# Substitutions in a minibinder against Dicer-like protein 1

The target is the Dicer dsRNA-binding fold domain of Dicer-like protein 1 from Pyricularia oryzae.

Target sequence: SLVVLAEFVATLPARPDEILSVDYTVVPVFGGFQGEVYLPASSPLRSAMGGVYRSKQLAKCAAAYAMCIQLYNSNYLDDHLKSTLAKVLPA

Starting binder sequence: SPVLFRLFVDVVKDAKAELAAASPGGGSSEEEREELRVFIEDTMQQTASESEEELYKAAGESILND

Predicted complex (target, then binder):
Amino acid sequence: SLVVLAEFVATLPARPDEILSVDYTVVPVFGGFQGEVYLPASSPLRSAMGGVYRSKQLAKCAAAYAMCIQLYNSNYLDDHLKSTLAKVLPA
Amino acid sequence: SPVLFRLFVDVVKDAKAELAAASPGGGSSEEEREELRVFIEDTMQQTASESEEELYKAAGESILND
Repeated sequence: SLVVLAEFVATLPARPDEILSVDYTVVPVFGGFQGEVYLPASSPLRSAMGGVYRSKQLAKCAAAYAMCIQLYNSNYLDDHLKSTLAKVLPA
Repeated sequence: SPVLFRLFVDVVKDAKAELAAASPGGGSSEEEREELRVFIEDTMQQTASESEEELYKAAGESILND
């Protein structure tokens, strides 16, 4: 899921001098840690939040998974988990 | 769905690798194993249909025990 998101972001429109990346935030919450993932503004979906886990690593993975599920359910990932944006977004 | 199953397998492998890389000797491996088991069960419940539950469970147990 982490690689899937990185590759998805690599397909987004960007200015020539702009580097787009996946931004993860893991914060302490009641019961453990919760991860959030943020995609660049050019992405059709912007963020997702995972469940609460005692491990920061799992909280991050849960956020990445949630984002991938949303992207797939909205047809922004194809059956090979590759971006569909060349086909969906107007040039 | 085959695609969602692949994503499930991928995320569980990612989670196991992240735990191993972050705490090779810092935390208890039994505590990390149990937390991974919780993660696998939660993820399976979010994704698997009733007909797919045994498939997801078998894959999760295989990754967990390896």

All structures and effects on binding described here come from computed models of the complex, not from measurements.

## Leu7Phe and Phe39Leu

With Leu7Phe and Phe39Leu, the binder is predicted to hold the target less firmly than its parent, the best design so far. Phe7 trades the target's Tyr65 for Tyr72, while the smaller Leu39 keeps target Tyr53 and Leu58 but no longer reaches Cys61 or Ala62. Either change could be responsible, and neither is kept.

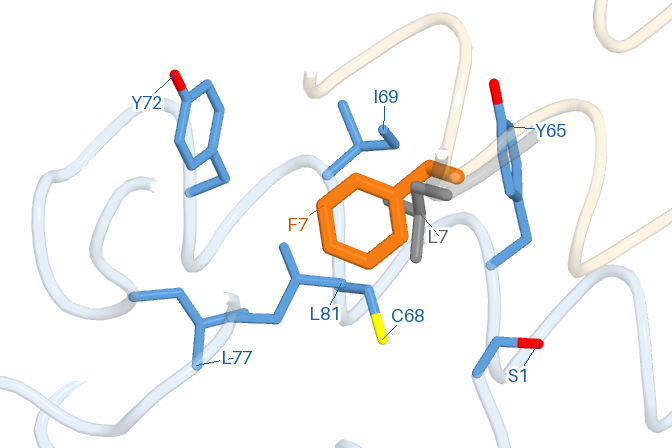
Leu7Phe, with the old side chain gray, the new one orange and target residues, including Tyr65 and Tyr72, blue. Each close-up shows one of several predicted models, with close polar atoms joined by dashes; a bond that most other predictions lack is treated as absent in the text.

## Glu35Arg and Thr47Ile

After Glu35Arg and Thr47Ile, both in helix 2, the modelled binder holds on about as tightly as the parent, which stays. Arg35 adds a hydrogen bond to target Ser55 but brings a positive charge near Arg54. Ile47 packs against target Tyr65 where threonine made a hydrogen bond. Gains and losses may cancel.

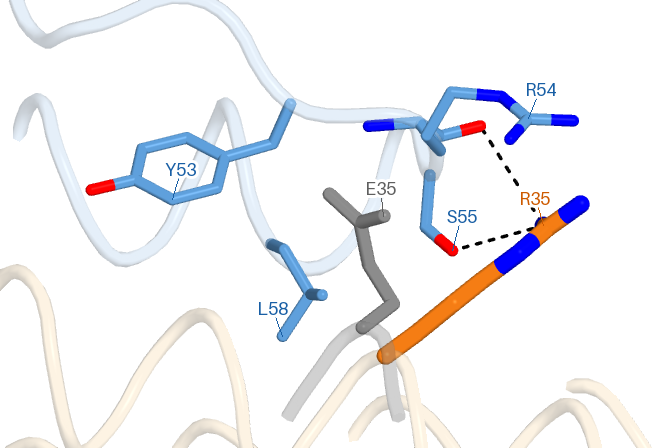
Glu35Arg beside target Arg54 and Ser55.

## Phe39Leu

Between the parent and the Phe39Leu variant, neither is the better predicted binder, so Phe39 stays. Contact with target Cys61 and Ala62 is lost again, perhaps offset as binder Ala15 meets target Leu58 and binder Val38 meets target Tyr53. The earlier setback therefore probably reflects Leu7Phe or the combination.

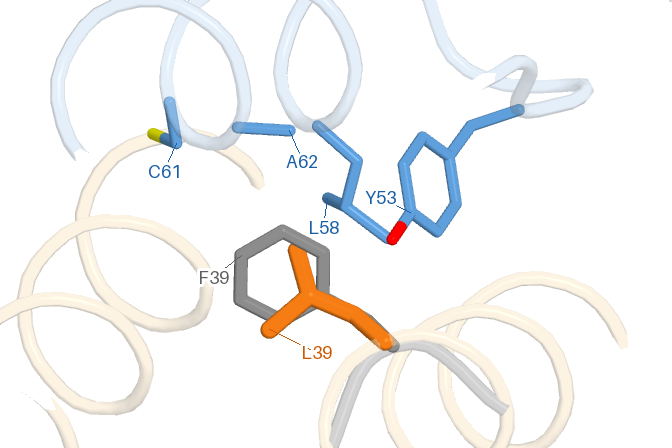
Phe39Leu among target Tyr53, Leu58, Cys61 and Ala62.

## Val11Ala and Glu35Asp

Introducing Val11Ala and Glu35Asp is expected to raise binding slightly, and this variant becomes the parent. Ala11, in helix 1, keeps target Tyr65 but releases Ser1 and Cys61. Asp35 leaves target Leu58 and exchanges a hydrogen bond to the Arg54 backbone for a salt bridge with its side chain. That charge pairing plausibly helps, though the two substitutions cannot be separated.

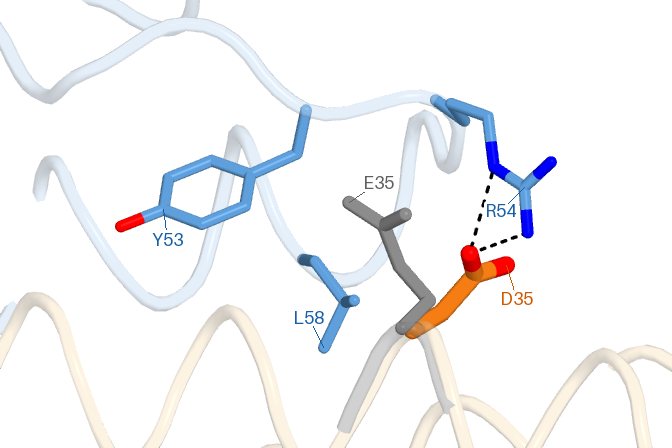
Glu35Asp beside target Arg54 and Leu58.

## Leu7Tyr and Glu31Asp

The takeaway for Leu7Tyr and Glu31Asp is that predicted binding holds steady. Tyr7 retains leucine's contacts, adds target Tyr72 and Leu77, and hydrogen-bonds to the backbone of target Asp78. Either acid at position 31 only grazes target Arg54. The extra contacts bring no net benefit, and the parent stays.

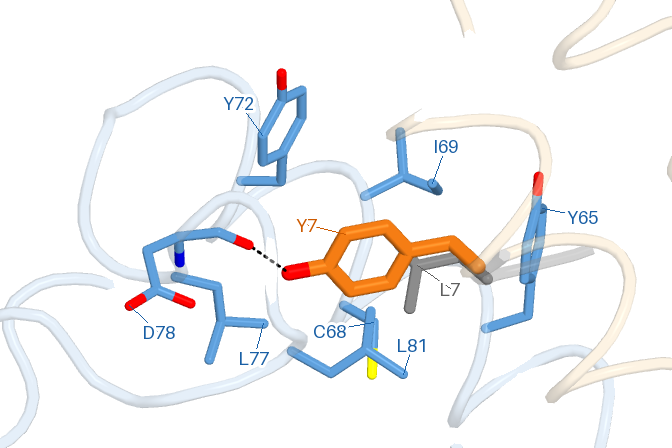
Leu7Tyr near target Tyr72, Leu77 and Asp78.

## Leu19Trp

The computed effect of Leu19Trp on binding is negative. Leu19, in helix 1, rests against target Leu58, whereas tryptophan finds no stable partner, and nearby binder Glu18 loses target Leu2 and Cys61. The indole is probably too bulky here, and leucine is retained.

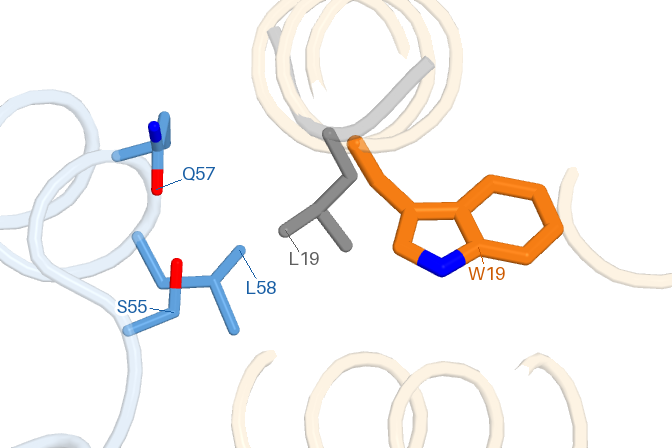
Leu19Trp near target Gln57 and Leu58.

## Asp35Val

With Asp35Val, the binder is predicted to grip less firmly, so Asp35 stays. Valine touches target Leu58 but gives up both the packing and the salt bridge with Arg54. A small hydrophobic contact apparently cannot replace a polar interaction with that arginine.

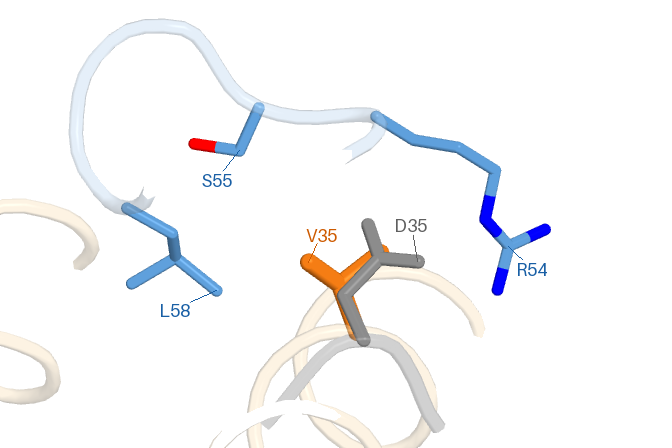
Asp35Val with target Arg54 and Leu58.

## Val3Tyr and Asp10Gln

After Val3Tyr and Asp10Gln, both in helix 1, the modelled binder holds on more loosely than the parent. Tyr3 keeps target Tyr72 and Asp79 but loses Leu81, and Gln10 lacks aspartate's hydrogen bond to the target's Ser1 backbone. Binder Asp14 and Glu18 also lose contacts with target Leu2, suggesting a less well seated helix. Both substitutions are dropped.

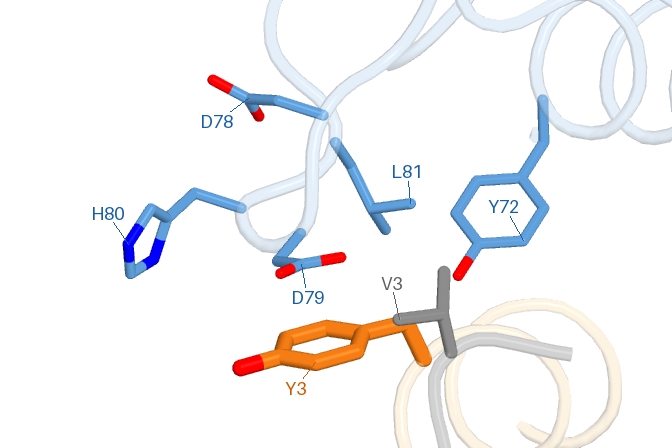
Val3Tyr near target Tyr72, Asp79 and Leu81.

## Ala20Ile and Thr47Val

Of the parent and the variant carrying Ala20Ile and Thr47Val, the better predicted binder is narrowly the variant, which is carried forward. Position 20, in helix 1, has no lasting target contact either way. Val47 gives up threonine's hydrogen bond to target Tyr65 and packs against Ile69, while that tyrosine gains a hydrogen bond to the binder's Thr43 backbone and packing from binder Gln46. This rearrangement is the likelier cause, though it is not isolated.

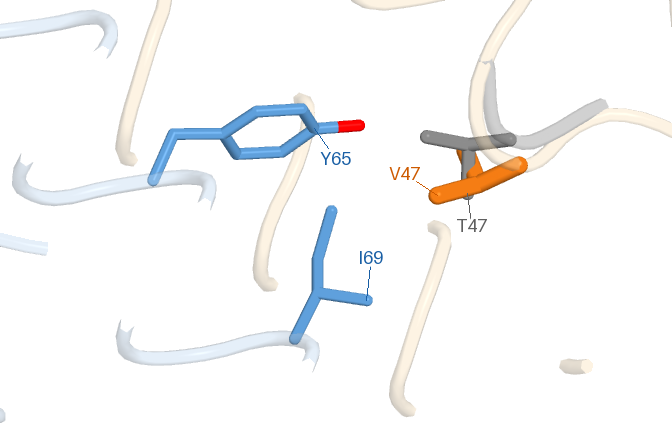
Thr47Val beside target Tyr65 and Ile69.

## Asp35Arg and Val47Ile

Introducing Asp35Arg and Val47Ile is expected to lower binding, and neither is kept. Arg35 replaces the salt bridge to target Arg54 with a close like charge. Ile47 shifts from target Ile69 to Tyr65, which loses its bond to the binder's Thr43 backbone. Repulsion and altered packing could both contribute.

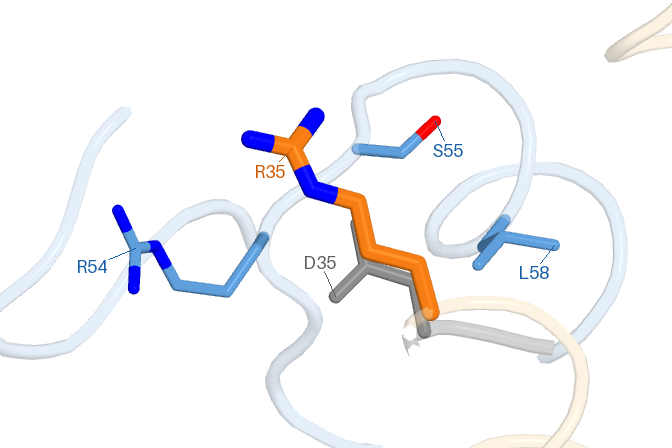
Asp35Arg beside target Arg54.

## Asp35Gln

For Asp35Gln, the upshot is that computed binding holds steady, and the parent stays. Glutamine loses the salt bridge but still lies against target Arg54 and hydrogen-bonds to its backbone. A negative charge thus seems dispensable when another polar contact takes its place.

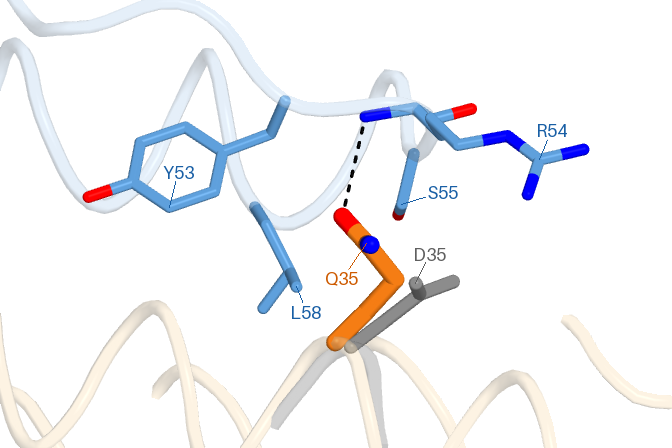
Asp35Gln near target Tyr53 and Arg54.

## Asp35Glu and Val47Thr

The predicted effect of Asp35Glu and Val47Thr, which restore two starting residues, is negative. The longer Glu35 only brushes target Arg54, with no salt bridge. Thr47 leaves target Ile69 to bond with Tyr65 again, and the tyrosine loses its hydrogen bond to binder Thr43 and its packing with binder Gln46. Either reversion may matter, and both are discarded.

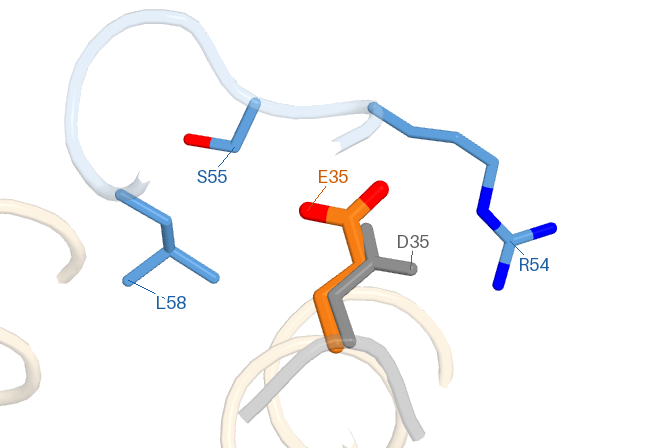
Asp35Glu near target Arg54, Ser55 and Leu58.

## Val3Ile and Asp35Glu

With Val3Ile and Asp35Glu, the modelled binder holds the target far less firmly, and the parent stays. Ile3 has the same partners as valine, while Glu35 swaps the salt bridge for a bond to the target's Arg54 backbone, much as glutamine does without penalty. Binder Ala15 and Asp42 lose packing against target Cys61 and Tyr53, respectively, but the contacts do not readily explain so large a drop.

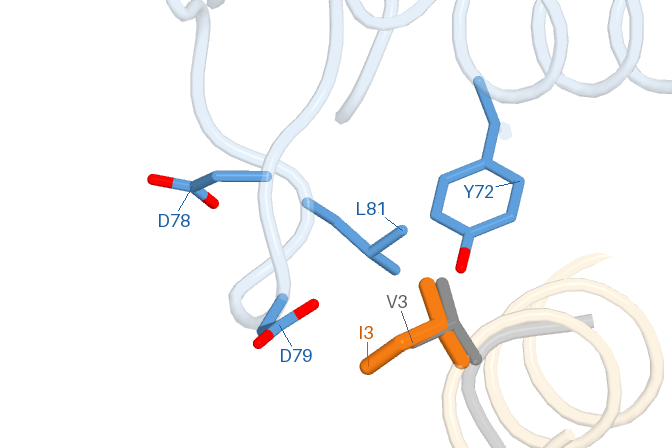
Val3Ile among target Tyr72, Asp79 and Leu81.

## Ser1Phe and Glu34Trp

After Ser1Phe and Glu34Trp, the binder is expected to hold on more loosely than the parent, so neither is kept. At the binder's N terminus, serine skims target Tyr72 and phenylalanine finds no stable contact. Trp34, in helix 2, lies against target Arg54, which glutamate only grazes. Removing an acid near that arginine may be costly, but the cause is unclear.

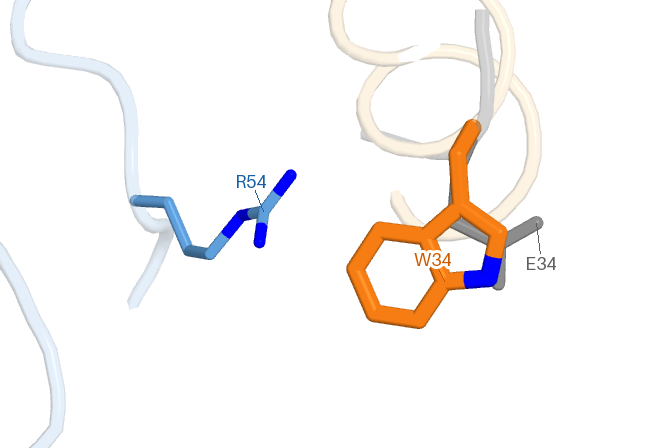
Glu34Trp beside target Arg54.

## Thr43Ala

Of the parent and the Thr43Ala variant, the better predicted binder is the variant, which becomes the new parent. In helix 2, alanine keeps both the packing and the backbone hydrogen bond with target Tyr65. Elsewhere, binder Arg6 leaves target Leu81 to bond with the Asp79 backbone. With local contacts unchanged, the gain may reflect alanine's stronger helix preference or an easier fit against the ring.

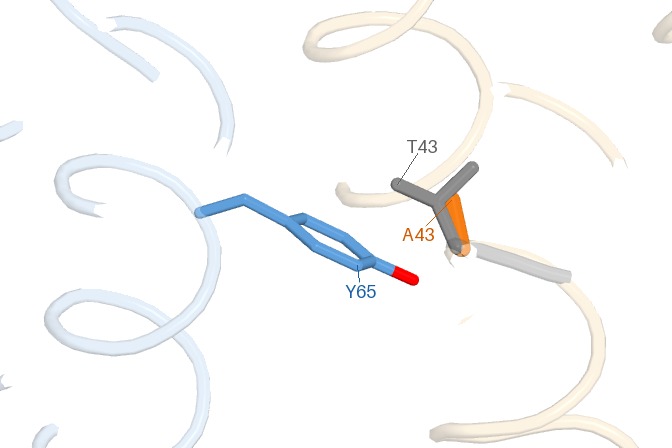
Thr43Ala beside target Tyr65.

## Leu19Tyr and Val47Gly

Introducing Leu19Tyr and Val47Gly is predicted to lower binding sharply, and both are dropped. Tyr19 keeps target Leu58 and adds Ser55, while Gly47 loses target Ile69 and scarcely reaches Tyr65. Glycine removes packing and tends to destabilize helices, making it a natural suspect, though a bulky ring at 19 may also hurt.

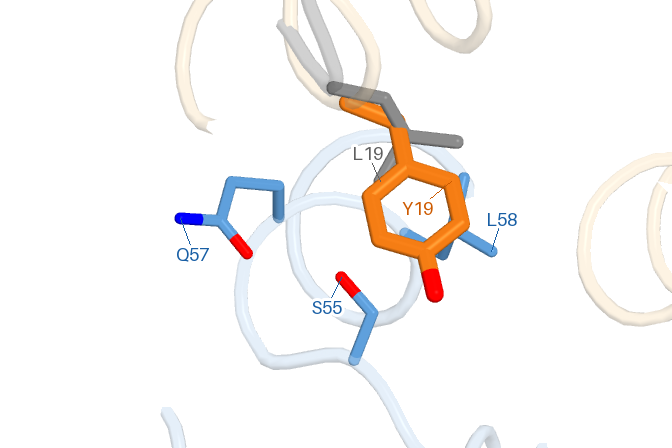
Leu19Tyr near target Ser55 and Leu58.

## Arg6His

The takeaway for Arg6His, in helix 1, is that modelled binding holds steady. Histidine rests on target Leu81 instead of bonding to the Asp79 backbone. The two contacts appear roughly interchangeable, and Arg6 stays.

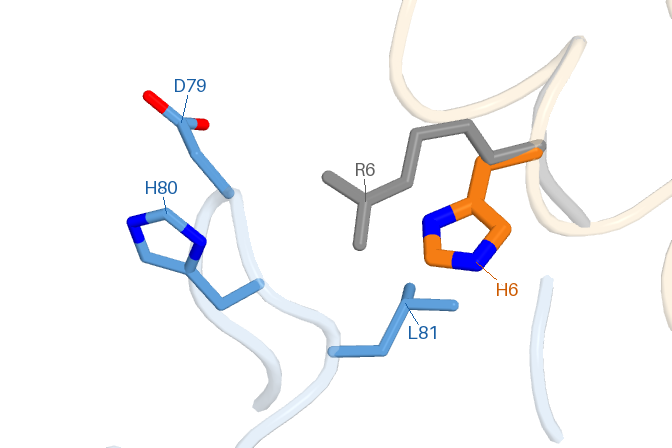
Arg6His near target Asp79, His80 and Leu81.

## Lys13Arg

The computed effect of Lys13Arg on binding is neutral, and lysine is retained. This helix 1 position keeps its charge and makes no persistent target contact with either residue. Binder Leu7 loses target Ile69 and binder Glu18 loses target Leu2, at no evident cost.

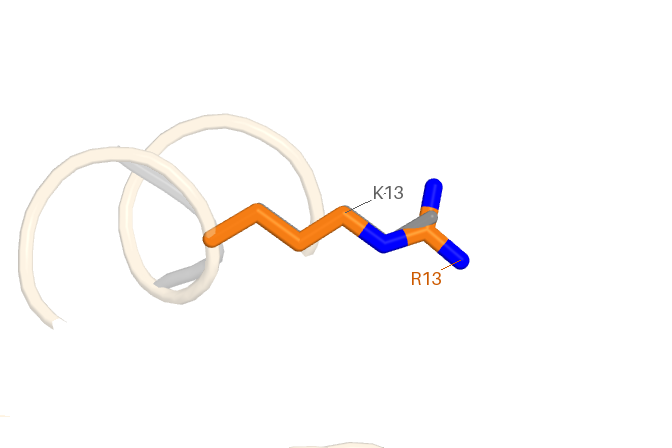
Lys13Arg, with no target residue near enough to draw.

## Asp14Asn and Val38Tyr

With Asp14Asn and Val38Tyr, the binder is predicted to hold the target less firmly, so the parent stays. Asn14, in helix 1, still touches target Leu2 but loses the hydrogen bonds to the Ser1 and Leu2 backbone. Tyr38, in helix 2, packs against target Tyr53, which valine hardly reaches. A carboxylate may suit the target's backbone amides better, though neither substitution is tested alone.

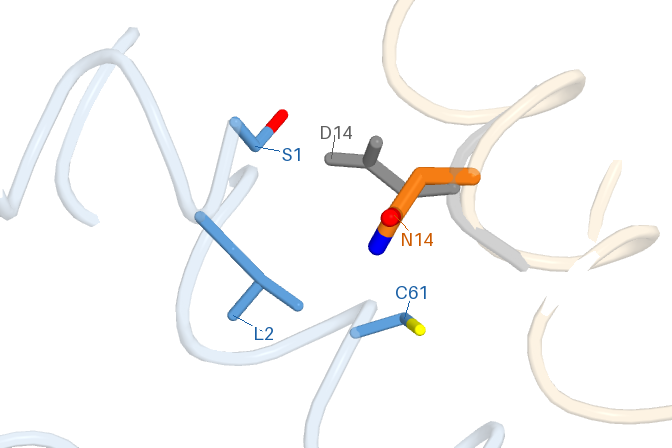
Asp14Asn near target Ser1, Leu2 and Cys61.

## The final design

The best design carries Val11Ala, Ala20Ile, Glu35Asp, Thr43Ala and Thr47Val, and is predicted to bind far better than the starting one, with a confidently modelled interface.

Final sequence: SPVLFRLFVDAVKDAKAELIAASPGGGSSEEEREDLRVFIEDAMQQVASESEEELYKAAGESILND

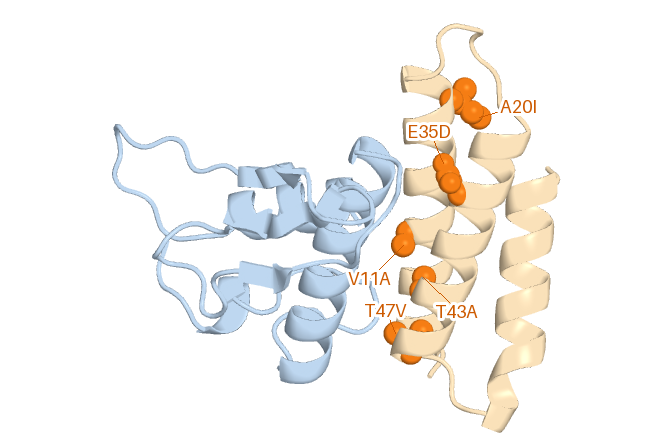
The final complex, with the target pale blue, the binder pale orange and side chains that differ from the start as orange spheres.

## What this target wants from a binder

The predictions favor compact nonpolar side chains against the target helix bearing Tyr65, Ile69 and Tyr72: binder Val3, Leu7, Ala11, Ala43 and Val47. Only Ala43 has a gain shown in isolation, and position 7 also appears to tolerate tyrosine. Binder Leu19 and Phe39 cover target Leu58, with leucine an acceptable alternative at 39.

Around this core, the models favor a polar partner for target Arg54 at binder position 35, either aspartate or glutamine. They also favor keeping binder Asp10 and Asp14 against the backbone at the start of the target chain, although that evidence comes from paired substitutions.

The predictions argue against tryptophan at 19 and valine at 35 and, less certainly, against glycine at 47, larger residues at 3, phenylalanine at 7, and arginine or glutamate in place of Asp35. No variant that adds an aromatic ring improves predicted binding, even when it adds contacts, so fit appears to matter more here than bulk.